# Nanobody design against a conserved Lentisphaera protein

The target was a conserved protein from Lentisphaera, annotated as part of a complex ksgA operon.

Target sequence: MNKVSSENITEGIKIIADPVYQPYHSSEKEKRFLFSYEITIVNQSKVGVTLRSRMWKIINSDGEDKIIRGEGVVGEMPFIAPGESYKYTSFSILDTPFGTMEGFYILEREDGDIIQANINRFYLTAPITHK

Starting nanobody, numbered sequentially along the chain: DVQLQASGGGSVQAGGSLRLSCVASQNLSGFYVMGWYRQVPGSQRERVALIQVFRPIYAGSVEGRFTISRDNAKNSIYLQMNNLKPEDSAVYYCRAELEADYWGQGTQVTVSS

Predicted structure:
């Protein structure tokens, strides 16, 4: 089975991104294509980490990009103990039926070290209204 | 930019109720993730209640006492706070997110013993 998830590991921190098109909340006529994405962050290292900030680069099929920076995720700065996972869902809107997301999280280890954990590009794809 | 204005804070005796309001400067029809957060000086901001596209989610410490609701026609969310406790005293902030996030100015809630 082909998997649409994106996955990357940085210094023992695995980041999985699972996008889903939301047709009920989208409108081709209004050029509004809503996607949810579920992020799973797995701490496979031996040190706890706290998620401090995020950066997203979101690109539509016209090549227009948005850069999003913010503290935490969904209003939280979660602590993820060794061997534990944190999962959240958030949303993005494109004005084209196709596009990409990629970015990184800044995590702080309990020992004070900072990790930039990259989020591999994943694709936002609505059912075809173009060839 | 989205601007958020929180209101409805105040002082109340333990066991009382308050209703917070947050109005947005533009239509946030249904697909913004919105919520209430609170912060006591010297602590990190904590999530109290969230109303996502599909359903609300509450912090365990407020479940059963607080109710978040959304009125899309008024570009507003509300937090009904019942059976208030002194540990609920904090500055309460509303937040909206769709990719980028926006925070309102806080409104102080003070609960006396």
């Amino acid at each position: 089975m082909n998997k649409v998830s994106s996955e990357n590991i940085t210094e023992g921190i695995k980041i999985i991104a699972d996008p889903v098109y939301q047709p009920y909340h989208s409108s081709e006529k209004e050029k509004r294509f809503l996607f949810s994405y579920e992020i799973t962050i797995v701490n496979q290292s031996k040190v706890g980490v706290t998620l401090r900030s995020r950066m997203w680069k979101i690109i539509n099929s016209d090549g227009e990009d948005k850069i999003i920076r913010g503290e935490g995720v969904v209003g939280e700065m979660p602590f993820i103990a060794p061997g534990e996972s944190y999962k959240y869902t958030s949303f993005s809107i494109l004005d084209t039926p196709f596009g990409t997301m990629e970015g990184f999280y800044i995590l702080e280890r309990e020992d004070g070290d900072i990790i930039q954990a990259n989020i591999n590009r994943f694709y936002l794809t609505a059912p075809i209204t173009h060839k | 930019d989205v601007q958020l204005q929180a209101s409805g804070g105040g002082s109340v005796q333990a066991g009382g109720s308050l209703r917070l309001s947050c109005v947005a400067s533009q239509n946030l029809s249904g697909f913004y993730v919105m919520g209430w957060y609170r912060q006591v000086p010297g602590s990190q901001r904590e999530r109290v209640a969230l109303i996502q596209v599909f359903r609300p989610i509450y912090a365990g410490s407020v479940e059963g006492r607080f109710t978040i609701s959304r009125d899309n026609a008024k570009n507003s969310i509300y937090l009904q706070m019942n059976n208030l406790k002194p540990e609920d005293s904090a500055v309460y902030y509303c937040r909206a997110e769709l990719e980028a996030d926006y925070w309102g100015q806080g409104t102080q809630v003070t609960v006396s013993s």

Nothing here was measured: all structures and all effects on binding are computed predictions.

## Step 1: E99L

Our model estimated that E99L greatly diminished binding. Glu99, in the binder's CDR3, had formed a salt bridge with the target's Lys66 and hydrogen bonds to Ser92 and the backbone of Ile93. It also lay against the target's Ile58 and Ile68, while its own backbone bonded to Arg54.

The leucine variant could not be placed reliably. Leucine might suit the neighbouring isoleucines, but it has neither charge nor side-chain hydrogen-bond acceptors, which was probably the difficulty. The starting design remained the incumbent.

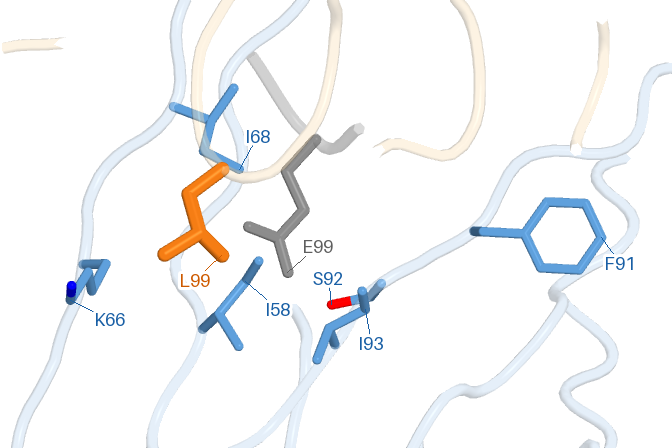
E99L beside the target's Ile58, Lys66, Ile68, Ser92 and Ile93, with the old side chain gray, the new one orange and target residues blue. These views use one predicted model apiece and draw its polar contacts as dashes; some don't hold up in repeat predictions, and the text doesn't count them.

## Step 2: L98T

The call for L98T was that predicted binding went down. Leu98, also in CDR3, had rested on a hydrophobic patch formed by the target's Phe91 and Ile93. With threonine there, no dependable binding mode emerged. A shorter, more polar side chain would plausibly cover that patch less well, and Leu98 stayed.

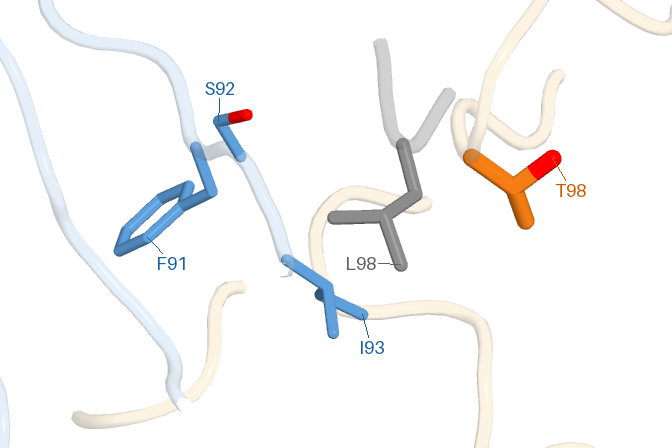
L98T with the target's Phe91, Ser92 and Ile93.

## Step 3: Y32A, V33I and V53L

Once Y32A, V33I and V53L were introduced, the nanobody became a tighter binder in the model. In CDR1, neither Tyr32 nor Ala32 held a stable contact, and Ile33 met the target's Phe91 as valine had. In CDR2, Leu53 kept valine's contacts with the target's His25 and Phe91 and also reached Leu34.

Nearby, the binder's Leu50, Gln52 and Phe54 picked up the target's Val74, Phe91 and His25, respectively. Against that, the binder's Leu98 left its patch and Glu99 lost its backbone bond. Slightly larger aliphatic side chains may have filled the space around Phe91 better, but the credit could not be divided among the changes. This variant became the incumbent.

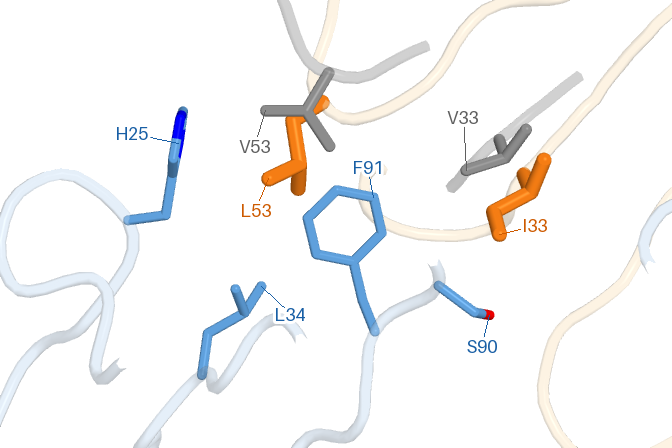
V53L and V33I with the target's His25, Leu34, Ser90 and Phe91.

## Step 4: I57N

The I57N mutant showed enhanced predicted binding. Neither side chain at this CDR2 position made a persistent contact with the target. Elsewhere, the binder's Phe31 gained the target's Phe91, and its Leu50 let go of Val74. These shifts did not really explain the improvement, although an indirect effect on the loop was possible. Asn57 was carried forward.

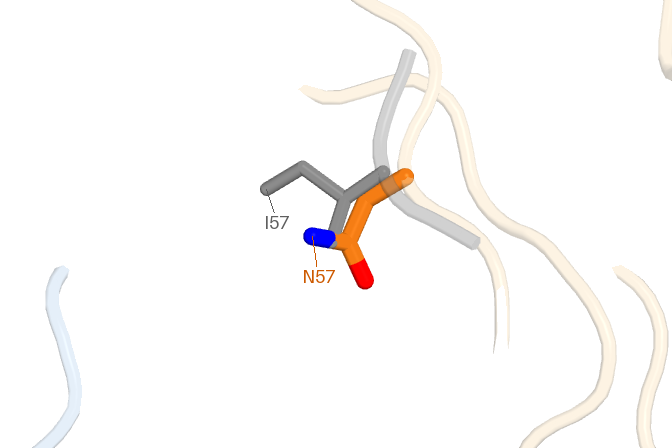
I57N, with no target residue near enough to be drawn.

## Step 5: D101N

If D101N was made, binding was likely to be far poorer. Asp101, in CDR3, had formed a salt bridge with the target's Arg54, and the asparagine variant gave no trustworthy pose. Asparagine keeps roughly the shape of aspartate but drops the charge and brings a hydrogen-bond donor, so it may have been an awkward neighbour for the arginine. One substitution could not show whether the salt bridge itself was required. Asp101 was retained.

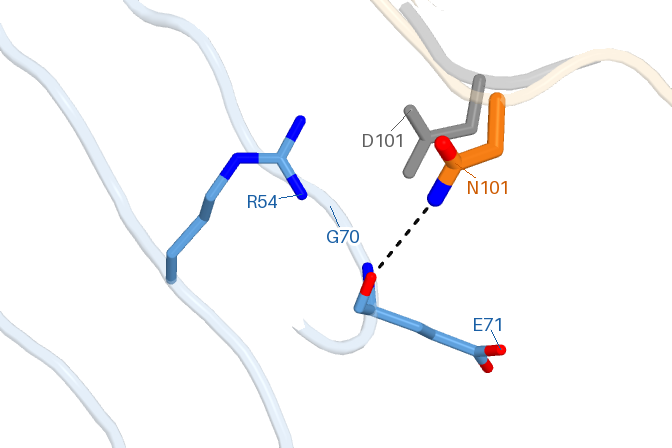
D101N with the target's Arg54, Gly70 and Glu71.

## Step 6: F31N

With F31N in place, the binder appeared in the model to underperform the incumbent badly. At this stage Phe31, in CDR1, spread across the target's His25, Arg32, Leu34, Phe91 and Ile93. The variant's position on the target was uncertain. A small polar amide was presumably a poor substitute for an aromatic ring on this largely nonpolar surface, and the change was dropped.

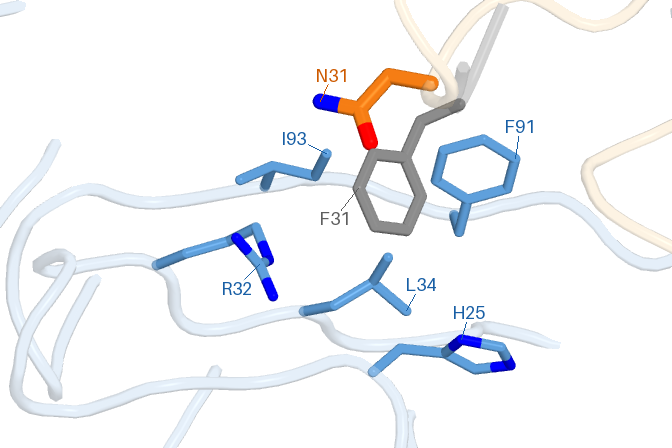
F31N, laid onto the incumbent's pose, with the target's His25, Arg32, Leu34, Phe91 and Ile93.

## Step 7: I33H

Our model estimated that I33H sharply reduced binding. Histidine still touched the target's Phe91, and the binder's Glu97 gained a hydrogen bond to Ser90. However, CDR2 loosened: its Gln52 lost the target's Phe91, and its Leu53 lost His25 and Leu34. The flat, polar ring seemed to fit less well than isoleucine, at the expense of the adjacent loop. Ile33 stayed.

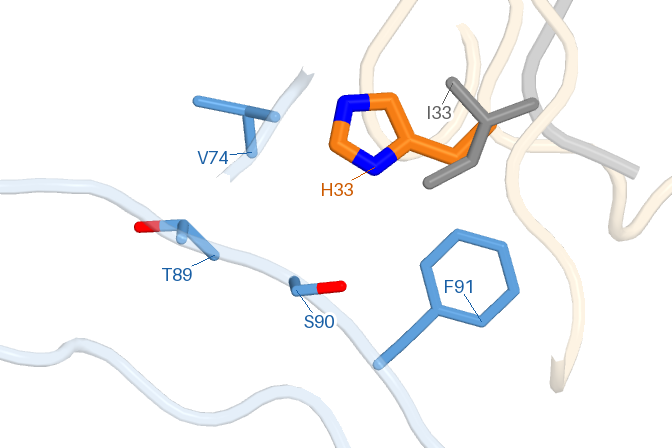
I33H with the target's Val74, Thr89, Ser90 and Phe91.

## Step 8: F31M, Q52S and F54N

For F31M, Q52S and F54N together, the call was that predicted binding fell steeply. Besides replacing the broad ring of Phe31, this step shortened the binder's Gln52, which had bonded to the backbone of the target's Thr89 and leaned on Phe91. It also removed the binder's Phe54 ring from the target's His25.

No convincing complex was obtained. Losing aromatic surface and polar reach together may have been too much, though no single change could be blamed. None was kept.

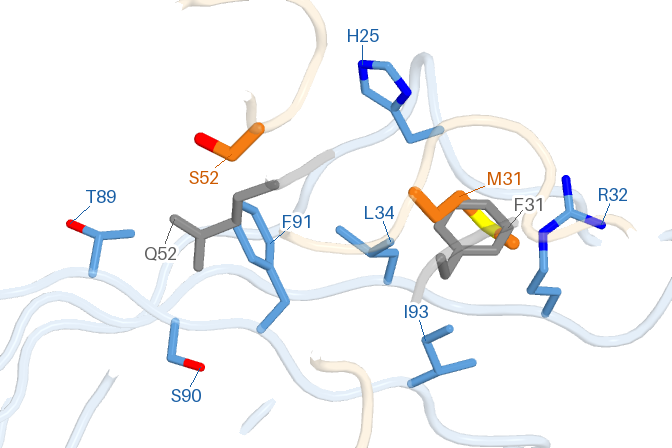
F31M and Q52S with the target's His25, Arg32, Leu34, Thr89, Phe91 and Ile93.

## Step 9: A100E

Once A100E was introduced, the nanobody was predicted to bind more tightly. In the incumbent, Ala100 of CDR3 had no lasting contact, whereas glutamate reached the target's Ile68. No salt bridge appeared for it, so any direct benefit may have come from its length more than its charge.

The rest of the interface adjusted too. The binder's Ala32 met the target's Phe91, its Ile33 met Ser90, and its Glu97 hydrogen-bonded to Ser90. Meanwhile, its Phe31 withdrew from the target's Arg32, Leu34 and Phe91. This design became the incumbent.

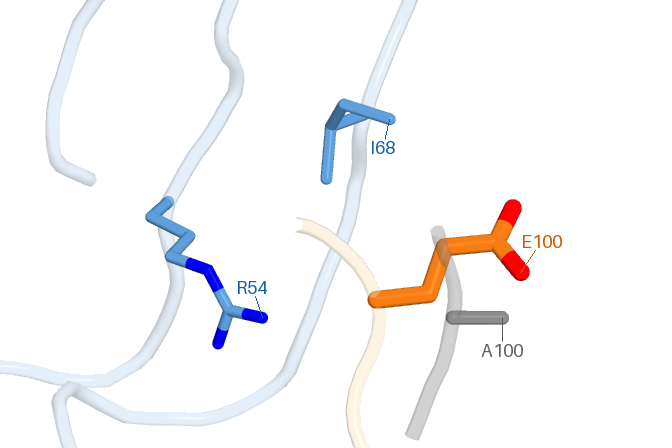
A100E with the target's Arg54 and Ile68.

## Step 10: L53F, R95I and E100L

The mutant carrying L53F, R95I and E100L had greatly diminished predicted binding. The binder's Leu53 had fitted among the target's His25, Leu34 and Phe91, and its Glu100 against Ile68. Arg95, in CDR3, had lain along the target's Val74 and Gly75, close to the like charge of Arg54.

Removing that apparent repulsion was not enough to give this combination a reliable pose. Phenylalanine may have crowded position 53, or the other replacements may have unsettled CDR3, but the causes could not be separated. The incumbent stood.

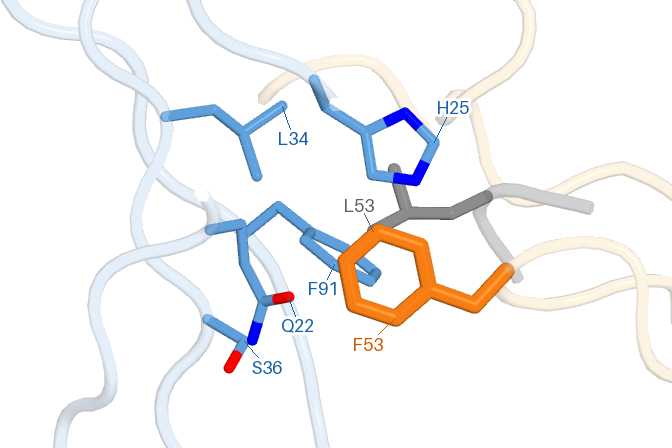
L53F with the target's Gln22, His25, Leu34, Ser36 and Phe91.

## Step 11: R55K

If R55K was made, binding was likely to be comparable. Neither arginine nor lysine at this CDR2 position engaged the target consistently. That fitted a conservative exchange outside the contact surface, and Arg55 was left in place.

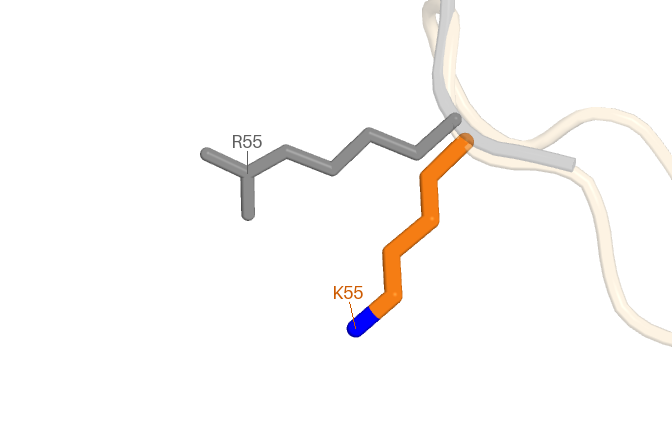
R55K, with no target residue close enough to be shown.

## Step 12: G30R, P56I and D101G

With G30R, P56I and D101G in place, the binder appeared in the model to roughly match the incumbent. Positions 30 in CDR1 and 56 in CDR2 made no stable contacts before or after. Gly101 gave up the salt bridge and only grazed the target's Arg54, while the binder's Ile33 gained Val74.

The salt bridge was therefore dispensable in this setting, so lost charge alone was an incomplete account of D101N. Glycine may have avoided an unfavourable amide contact, or the other changes, including the earlier A100E, may have compensated. The incumbent was unchanged.

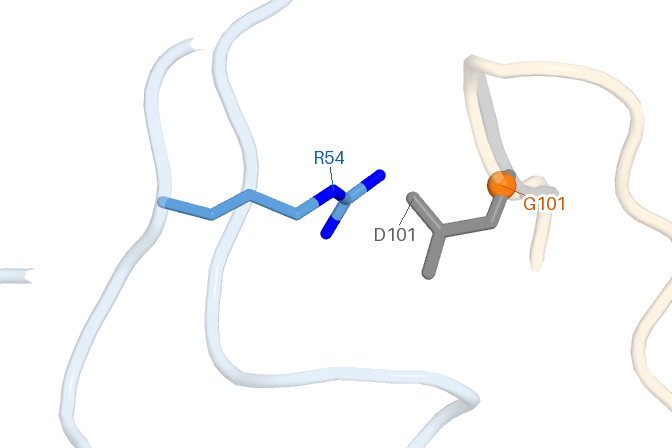
D101G with the target's Arg54.

## Step 13: I33V

Our model estimated that I33V, a return to the starting residue, strongly diminished binding. Valine kept the target's Phe91 but no longer reached Ser90. The binder's Ala32 and Leu98 both lost Phe91, and its Leu53 lost the target's Leu34, which Phe31 picked up.

Isoleucine's extra carbon apparently helped seat the surrounding residues. This isolated reversal supported a real contribution from V33I, at least in the present background, and Ile33 was kept.

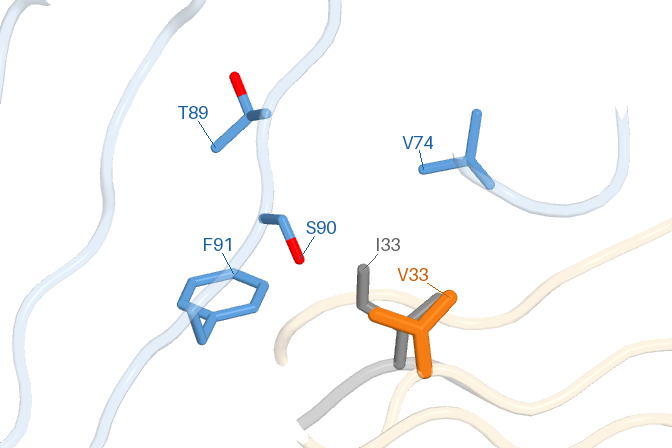
I33V with the target's Val74, Thr89, Ser90 and Phe91.

## Step 14: A32V, Q52I and F54Q

The call for A32V, Q52I and F54Q was that predicted binding dropped a long way. The binder's Val32 and Ile52 both still touched the target's Phe91, but isoleucine could not make glutamine's hydrogen bond to the Thr89 backbone. The binder's Gln54 did not hold the target's His25 as phenylalanine had.

The binder's Glu99 gained a bond to the target's Ser92, but its Ile33, Tyr37 and Leu98 lost their packing against Ser90, Val74 and Phe91, respectively. As in step 8, losing Gln52 and Phe54 together accompanied a large predicted decline, suggesting that at least one mattered. The changes were discarded.

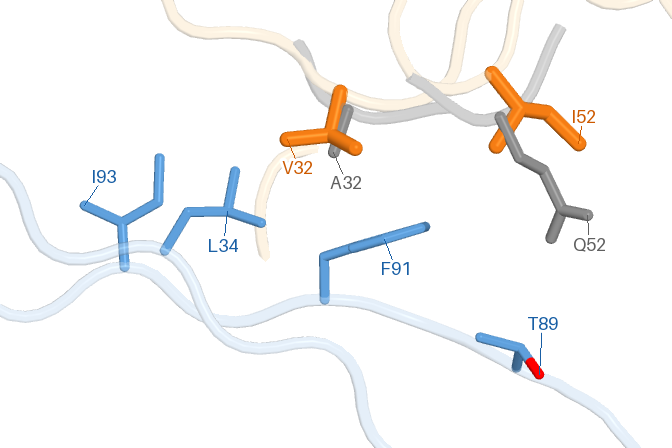
Q52I and A32V with the target's Leu34, Thr89, Phe91 and Ile93.

## Step 15: A32F, L98V and E99P

Once A32F, L98V and E99P were introduced, the nanobody became a much weaker binder in the model. Its Phe32 extended beyond the target's Phe91 to Leu34 and Ile93, but its shorter Val98 lost hold of the hydrophobic patch. Pro99 merely rested against the target's Lys66 and Ile68, without glutamate's salt bridge or hydrogen bonds.

The binder's Tyr37 also lost its packing against the target's Val74, and its Leu53 lost Leu34. Given steps 1 and 2, the CDR3 changes were the likelier cause, though neither was tested alone. The incumbent remained.

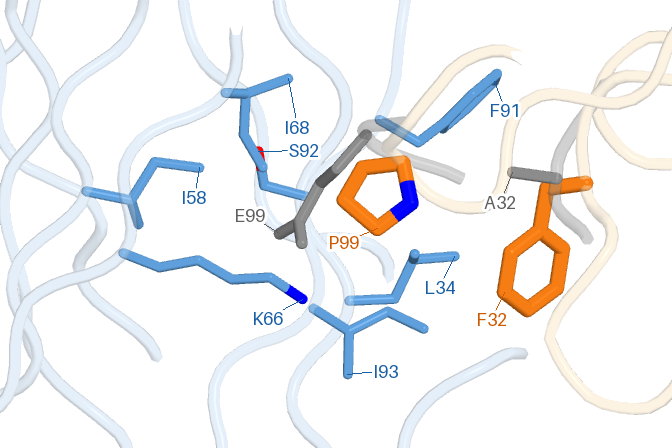
E99P and A32F with the target's Leu34, Lys66, Ile68, Phe91 and Ile93.

## Step 16: L53I

The L53I mutant showed severely diminished predicted binding. Isoleucine kept the target's His25 and Leu34 but lost Phe91, as did the binder's Ala32 and Leu98, the latter also leaving Ile93. New contacts, from the binder's Phe31 to the target's Arg32 and Ile93 and from its Phe54 to Gln22, evidently did not compensate. Because leucine and isoleucine are isomers, the difference probably lay in shape, with leucine better suited to meeting Leu34 and Phe91 at once. Leu53 stayed.

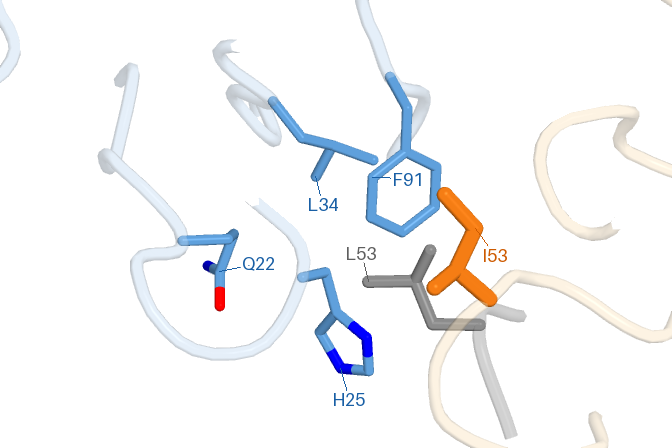
L53I with the target's Gln22, His25, Leu34 and Phe91.

## The final design and what the target favoured

The best design was the incumbent from step 9, carrying Y32A, V33I, V53L, I57N and A100E. It had a confidently modelled interface and was predicted to bind far better than the start.

Final sequence: DVQLQASGGGSVQAGGSLRLSCVASQNLSGFAIMGWYRQVPGSQRERVALIQLFRPNYAGSVEGRFTISRDNAKNSIYLQMNNLKPEDSAVYYCRAELEEDYWGQGTQVTVSS

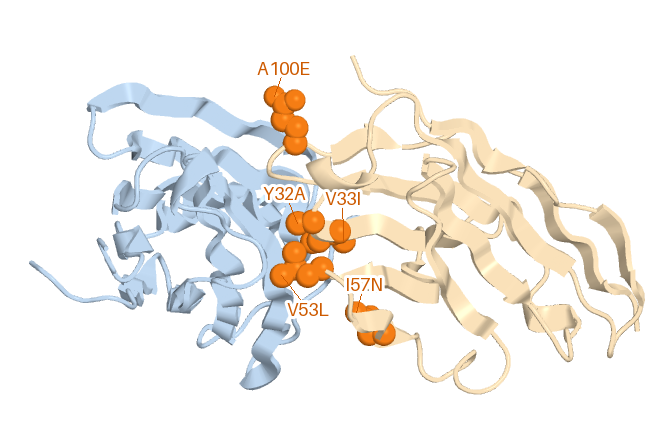
The final complex, with the target pale blue, the binder pale orange and the side chains that differ from the start as orange spheres.

The predictions favoured close-fitting nonpolar cover around the target's Phe91, with isoleucine at binder position 33 and leucine at 53 and 98. The binder's Gln52, bonded to the target's Thr89 backbone, and its Phe54, against His25, looked worth keeping, although they were only changed together. Phe31 was preferred to asparagine when tested, but later withdrew from the interface.

In CDR3, the predictions favoured glutamate at 99 for the target's Lys66 and Ile93 backbone, and glutamate over alanine at 100, beside Ile68. Aspartate at 101 suited the target's Arg54, though glycine was tolerated in one combination. The binder's Tyr37 and Arg95 covered the target's Val74 and Gly75, while Arg47 and Glu97 bonded to Glu76 and Ser90; none of these was tested alone. Away from the interface, Asn57 was favoured for unclear reasons, and positions 30, 55 and 56 accepted the replacements tried.

The changes to avoid, according to the models, were removing the carboxylate at 99, shortening Leu98, putting asparagine at 31 or 101, and placing histidine at 33. Even the conservative I33V and L53I carried large predicted costs, so side chains facing Phe91 appeared to need the right shape as well as hydrophobicity.